Scientist: The surface of hydroxymyristoyl-ACP dehydratase, from Pseudomonadota, mixes greasy side chains with charged and polar groups. How does a small binder cover the former without stripping the latter of water and leaving them unpaired?

The target sequence is: MLMTRGALTDLIPHAGTMCLLDGVLSWDRNRIRCIARSHRDPDNPLRHAGRLAALCGVEYASQAMAVHGGLTGGGTRPAAGYLASLRDLACRVERLDDLVDDLIIEAENLTGEGSRVIYAFSVTAAGRELLNGRAAVVIDAGIADLGAA

The starting 69-residue minibinder is: MRPKFKSLEEMEAFGRRIAEKNNATLEPTPFPNIFIIRFKEDRSLVILPTPKGPEPSYTGADFDPEAYR

Structure prediction before any mutation:
């Protein structure tokens, strides 16, 4: 475990139970692996009627990308970022809250294009791929008036 | 700036407007609080639930609405 949850909250704007990740397992210039257990937390803020939809894994991936951006940016928190679009999104389960295994979130930077970065991402549990796709992330959302992602 | 929603009805109405403006499809999911908009060329947006409690740093749709005009 390279980073724990306490250190993660210094790199992303998410606070309290909205910080979904529990740690960073590994990272380099182009990719990051995170671990999460919050899918089993009944107080997870994304639950609806007691269930956590598997598509909420997109938020897990977004947080991993934000952490990666902070780490590759010299450890400073970027002003803001948002997920502009998804491509090739595949979701193979309906819910995450009933999974007993930890979630592994992986994100790999495929291209860097000024304020727009493309990541491939996956969410897995026990080696089973639950959700994967590509995401276009816009960094510094305060100045980003971009066309379609 | 990520849009924030006060209700599921507001989230759905937002999703339908985006889908209509872009000749895209608003797809149902097994969860009534989550919507997906499918565009051409396998591009999509996922509209996620508003977290309980104080307004979060991330809410509903995670995109700039003006980018999809």
């Amino acid at each position: 475990m390279l980073m724990t949850r306490g250190a993660l909250t210094d790199l992303i704007p998410h606070a309290g139970t909205m910080c979904l990740l529990d740690g960073v397992l590994s990272w380099d210039r182009n990719r990051i692996r995170c671990i999460a257990r919050s899918h089993r937390d009944p107080d997870n803020p994304l639950r609806h009627a007691g269930r956590l939809a598997a598509l909420c894994g997109v938020e897990y991936a977004s947080q991993a990308m934000a952490v990666h951006g902070g780490l590759t940016g010299g450890g400073t928190r970027p002003a803001a970022g948002y997920l502009a679009s998804l491509r090739d999104l595949a979701c193979r389960v309906e819910r995450l809250d009933d999974l007993v295994d930890d979630l592994i979130i992986e994100a790999e930077n495929l291209t860097g294009e000024g304020s727009r970065v493309i990541y491939a991402f996956s969410v897995t549990a026990a080696g089973r791929e639950l959700l994967n796709g590509r995401a276009a992330v816009v960094i510094d959302a305060g100045i980003a008036d971009l066309g379609a992602a | 700036m990520r849009p924030k929603f006060k209700s599921l009805e507001e989230m759905e109405a937002f999703g339908r407007r985006i889908a209509e403006k872009n000749n895209a499809t608003l797809e149902p999911t097994p969860f009534p609080n989550i919507f997906i908009i499918r565009f051409k060329e396998d591009r999509s947006l996922v509209i996620l639930p508003t977290p309980k409690g104080p307004e979060p740093s991330y809410t509903g749709a995670d995109f700039d609405p003006e980018a999809y005009r």

Colleague: The structures and effects on binding here are all a model's predictions, plausible but unmeasured. The starting design has no reliably predicted placement on the target.

Scientist: What happens with M1F, R2M and F31M in the binder's loops?

Colleague: This mutant scores below the start. The edits remove a positive charge and shuffle hydrophobic side chains, but neither design docks convincingly, so contacts offer no explanation.

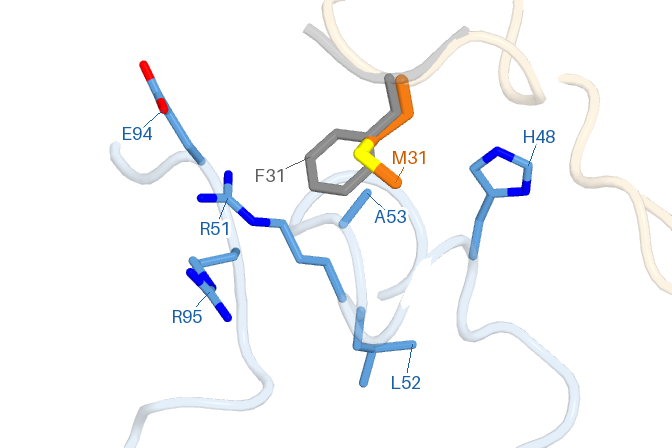
F31M near target His48, Arg51, Ala53 and Glu94, with the old side chain gray, the new one orange and target residues blue. Each close-up shows one of several predicted models, with close polar atoms joined by dashes; some don't hold up in repeat predictions, and the text doesn't count them.

Scientist: How about Y58F, in the fourth strand, with A67I in a loop?

Colleague: The pair scores level with the start. Phe58, lacking tyrosine's hydroxyl, rests against target Ser62 and Gly81, while Ile67 finds no lasting partner. Neither edit is kept.

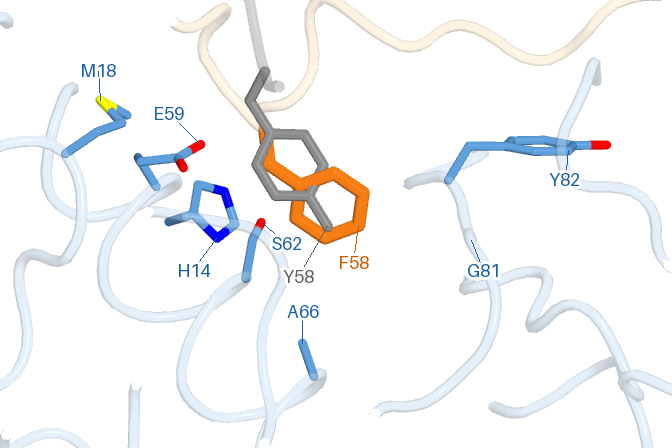
Y58F with target residues including Ser62, Gly81 and Tyr82.

Scientist: And the loop edits P30Q, F31L and P56L?

Colleague: They are computed to be unfavorable. Replacing two prolines could loosen the loops, but the placement remains too uncertain to support an explanation.

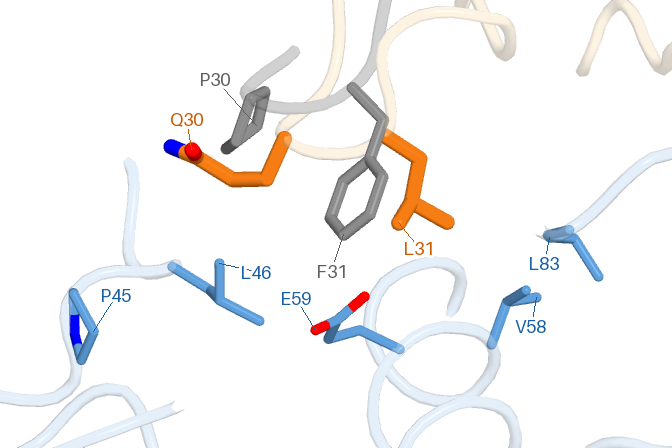
F31L and P30Q near target Pro45, Leu46 and Glu59, with the old binder overlaid on the new pose.

Scientist: What of P32L, with D42N and S44H in the third strand?

Colleague: That mutant is inferior to the start by the score. It gives up a loop proline and a negative charge and adds a ring to the strand, still without a dependable pose.

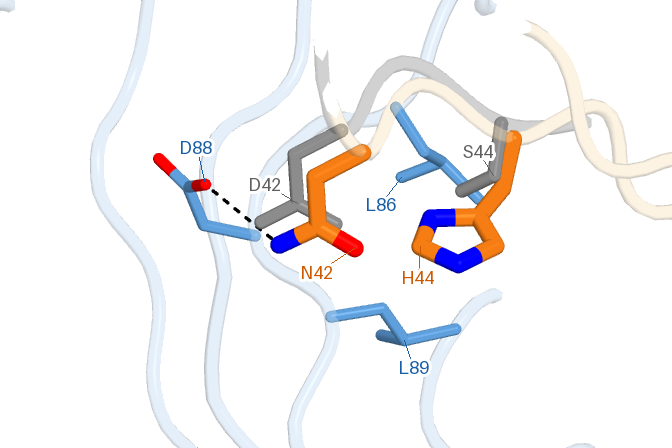
D42N and S44H near target Leu86, Asp88 and Leu89.

Scientist: Does R43P with A67D change anything?

Colleague: The score is about unchanged. Proline removes a backbone hydrogen-bond donor from the third strand and aspartate adds charge to a loop, but the docking stays unresolved.

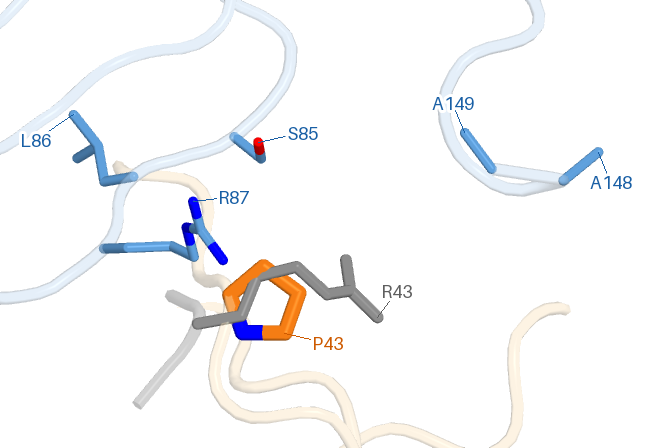
R43P near target Ser85, Leu86 and Arg87.

Scientist: What about R2E and I36L?

Colleague: These also score on a par with the start, which remains the running best. Glu2 reverses a charge near the binder's N-terminus without finding a steady partner. Leu36, in the second strand, only grazes target Leu55 and Leu89.

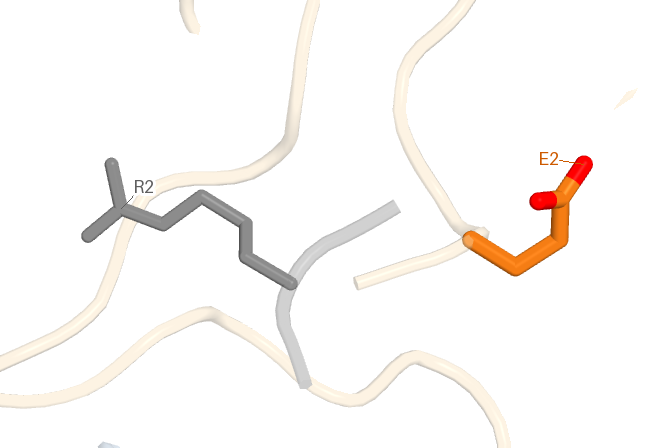
R2E, with the old binder overlaid on the new pose and no target residue near enough to draw.

Scientist: How do E41D and P51K fare?

Colleague: They are computed to be favorable, and this becomes the running best. A pose now emerges, with the backbone of loop residue Asp41 hydrogen-bonded to target Arg87, and Lys51, in the third strand, brushing target Pro45. These anchors may help locate the binder, though the edits' contributions can't be separated.

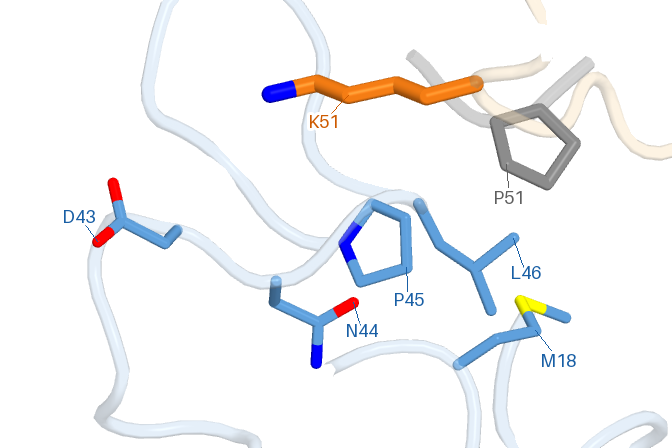
P51K near target Met18, Pro45 and Leu46.

Scientist: On that background, what do the strand edits I34V, S44V and P49A do?

Colleague: The mutant scores far above the running best and replaces it. Val34 keeps isoleucine's contact with target Leu55 but drops Ala53. Val44 preserves serine's backbone hydrogen bond with target Leu86, and Ala49 lightly touches target Pro45 as well as Leu46. Elsewhere, binder Asn33 gains a hydrogen bond to the backbone of target Leu46, Asp41 gains a salt bridge with Arg87, and binder Thr29 leaves Leu55.

Scientist: Why would such small side chains matter so much?

Colleague: Valine suits strands better than serine does, and removing proline frees the backbone. My inference is that the third strand seats better along the target's strand, but no single edit can take the credit.

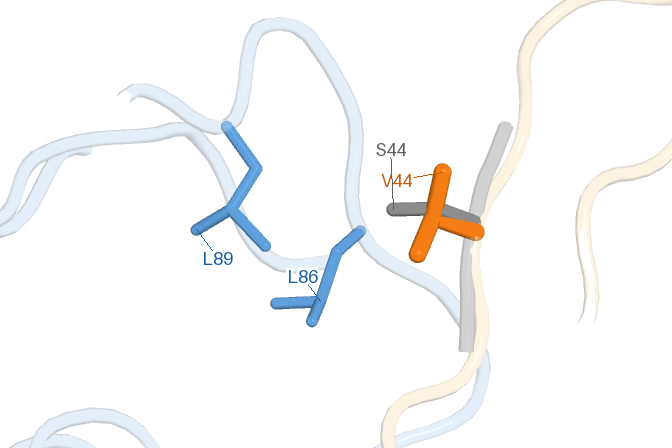
S44V beside target Leu86 and Leu89.

Scientist: What about F31W and T50I?

Colleague: Together they score about even with the running best and are set aside. Trp31 covers target Arg51, Ala53 and Glu94, as phenylalanine does, and also reaches Arg95. Ile50, in the third strand, meets the same target Met18, Pro45 and Leu46 as threonine. The added bulk brings no net predicted gain.

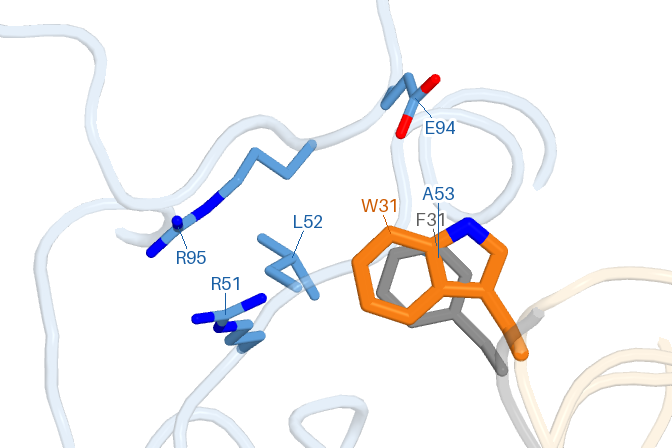
F31W with target Arg51, Ala53, Glu94 and Arg95.

Scientist: And F31M paired with V46I?

Colleague: That is computed to be unfavorable. Met31 trades target Glu94 for His48. In the third strand, binder Val46 sits snugly on target Leu86, whereas isoleucine only skims Val58, Leu86 and Leu89. The extra carbon may fit poorly, or losing the ring at 31 may contribute.

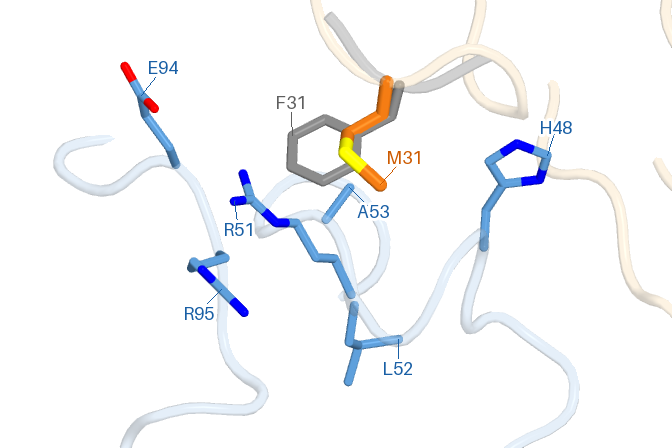
F31M with target His48, Arg51, Ala53 and Glu94.

Scientist: How does I36T with L48R come out?

Colleague: It scores below the running best. Thr36 retains little of isoleucine's contact with target Leu55. Arg48, in the third strand, forms a salt bridge with target Glu59 but gives up leucine's contact with Cys56. The ion pair apparently doesn't repay the nonpolar packing lost across both positions.

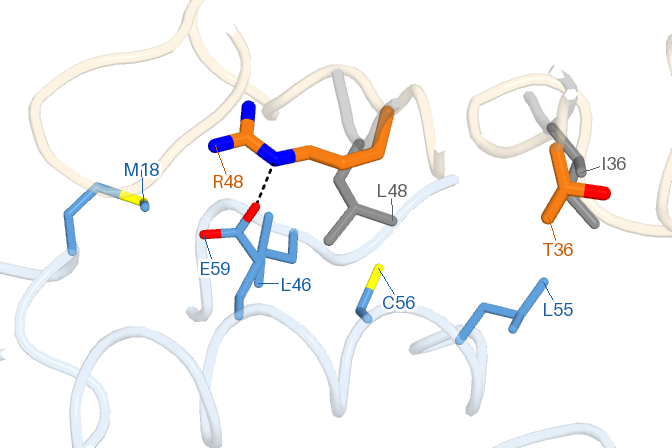
L48R and I36T with target Leu55, Cys56 and Glu59.

Scientist: What of E66L and R69K, in the binder's tail?

Colleague: They leave the score essentially flat. Neither position holds on to the target before or after, which probably explains the indifference.

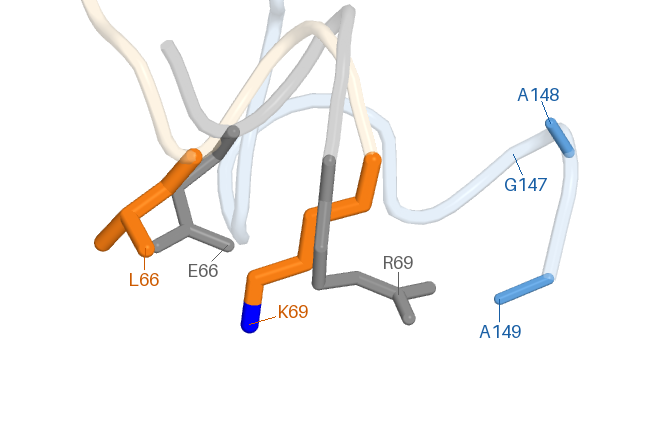
E66L and R69K near target Gly147, Ala148 and Ala149.

Scientist: And P32N with L48Q?

Colleague: This mutant is inferior by the score. Asn32 still lies against target His48 and Gln48 against target Cys56, so the partners alone don't explain it. Proline's rigidity may be missed, or burying polar amides may be costly.

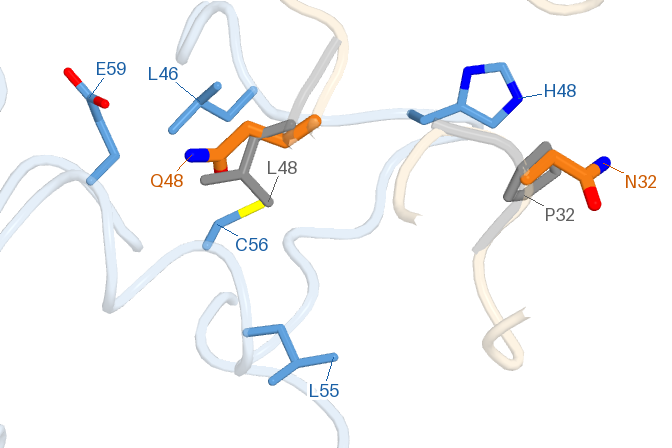
L48Q and P32N with target His48, Leu55 and Cys56.

Scientist: What happens with F31D, V44I and R69T?

Colleague: They score much the same as the running best and aren't carried forward. Asp31 loses target Glu94 but stays against Arg51 and Ala53, forming a salt bridge with the arginine. Ile44 keeps the backbone bond and nestles against target Leu86 and Leu89, binder Leu48 picks up target Leu46, and Thr69 stays free. Gains and losses may cancel, but a ring at 31 doesn't look essential.

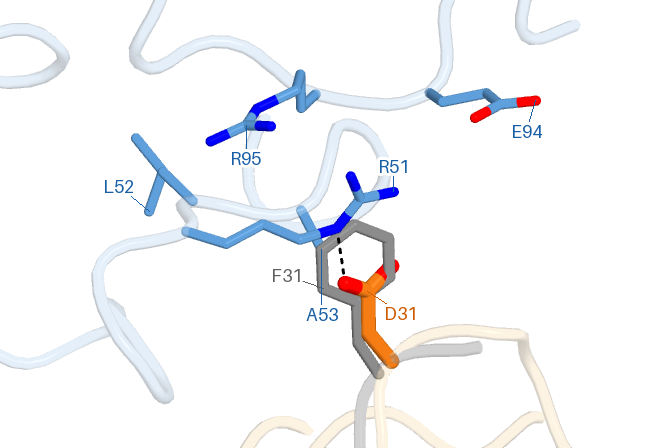
F31D with target Arg51, Ala53 and Glu94.

Scientist: How about T50I with D62N?

Colleague: The pair is superior by the score and becomes the running best. Ile50 lies against target Met18 and Leu46, letting go of Pro45, and its hydrocarbon suits those neighbors. Loop residue Asn62 grazes target Val58 in addition to aspartate's Glu59 and Leu83. Removing a negative charge near Glu59 plausibly eases repulsion. T50I gives no net gain alongside F31W, which hints at a role for D62N without isolating it.

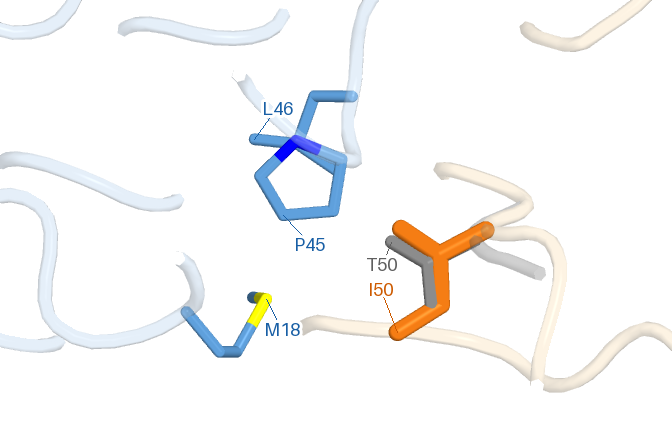
T50I with target Met18, Pro45 and Leu46.

Scientist: What do R16K and N62D do?

Colleague: They are computed to be unfavorable. Position 16, in the binder's helix, has no steady target contact with either residue. Asp62 withdraws from target Val58 and Glu59, keeping only a light touch on Leu83. Binder Leu48 also loses the contact it has with Glu59 in the running best, though Lys51 gains a backbone hydrogen bond with target Pro45. That fits the repulsion idea.

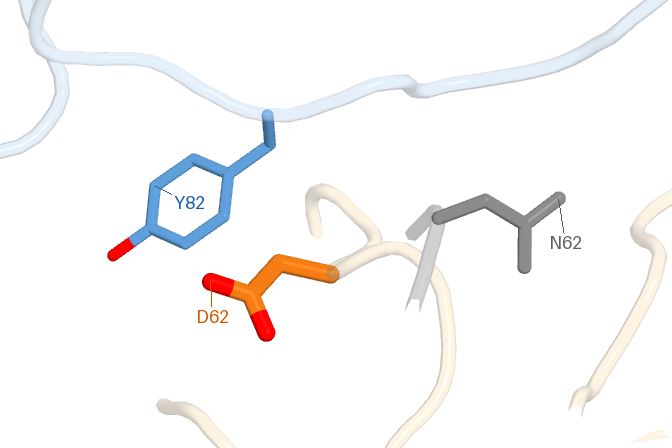
N62D near target Tyr82, with the old binder overlaid on the new pose.

Scientist: And L8D with D64E?

Colleague: That scores far below the running best. Position 8, in the helix, still just brushes target His48, and loop residue Glu64 rests on target Tyr82 as aspartate does. Again Lys51 bonds to Pro45 and Leu48 loses Glu59, here with Asn62 intact. These shifts hardly explain so large a drop. Swapping leucine for a charged residue may disturb the binder's own packing.

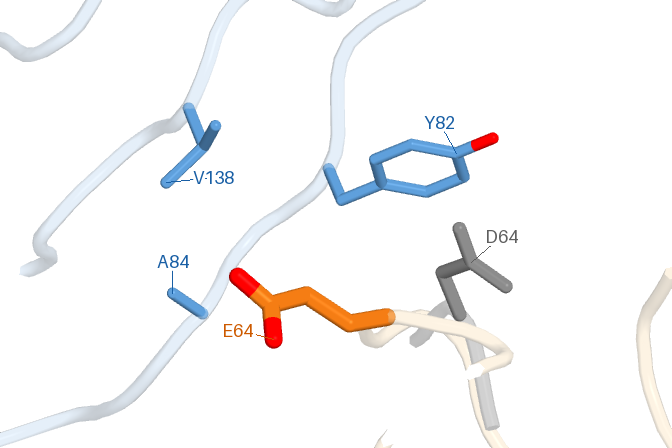
D64E with target Tyr82, Ala84 and Val138.

Scientist: What about L8I with N62D?

Colleague: It is inferior by the score. Ile8 grazes target His48 much as leucine does, while Asp62 has no steady target contact. Binder Arg2 gains a salt bridge with Glu59, and Leu48 loses that residue. Both mutants restoring Asp62 fall behind, which supports asparagine, although each carries a second edit.

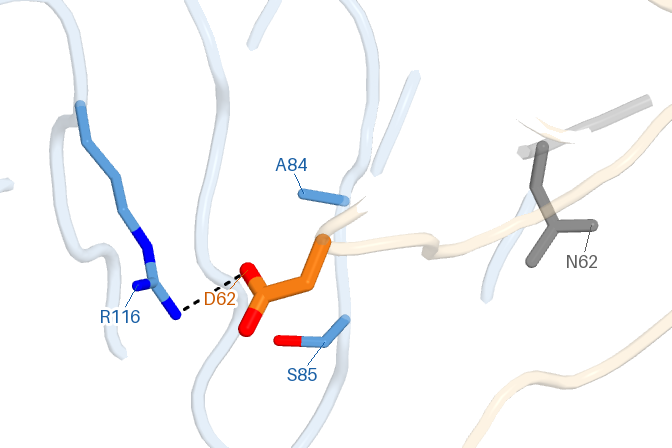
N62D near target Ala84, Ser85 and Arg116, with the old binder overlaid on the new pose.

Scientist: Which design is best overall?

Colleague: The one carrying I34V, E41D, S44V, P49A, T50I, P51K and D62N. It scores far above the start, and its interface is confidently predicted.

Its sequence is: MRPKFKSLEEMEAFGRRIAEKNNATLEPTPFPNVFIIRFKDDRVLVILAIKKGPEPSYTGANFDPEAYR

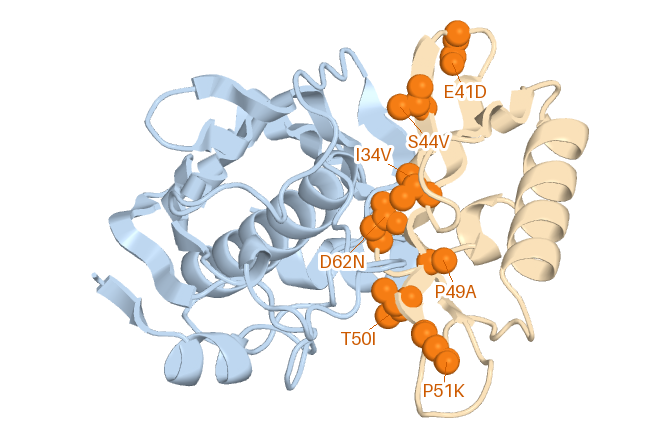
The whole final complex, with the target pale blue, the binder pale orange and side chains that differ from the start as orange spheres.

Scientist: So what does this target want from a binder?

Colleague: The predictions favor a strand that pairs with the backbone of target Leu86, with a branched hydrophobic residue at binder position 44 and compact Val46 alongside. They favor nonpolar cover nearby: binder Val34 and Ile36 on target Leu55, Leu48 on Cys56 and Glu59, and Ile50 on Met18 and Leu46.

Polar anchors flank that core. Binder Asp41 pairs with target Arg87, and Asn33 and Tyr68 hydrogen-bond to the backbones of target Leu46 and Ala84. Binder Pro32 rests on target His48, Asp64 on Tyr82, and Phe31 on Arg51, Ala53 and Glu94, though position 31 tolerates some variety. Binder Arg43 lies on target Ser85 and Arg87 despite the neighboring like charge.

The predictions lean against polar replacements at binder positions 32, 36 and 48, a negative charge at 8 or 62, and prolines at 49 and 51. Those cautions all come from combined edits, so each is tentative. A new salt bridge, in particular, is no guarantee of better predicted binding when it comes at the expense of hydrophobic packing.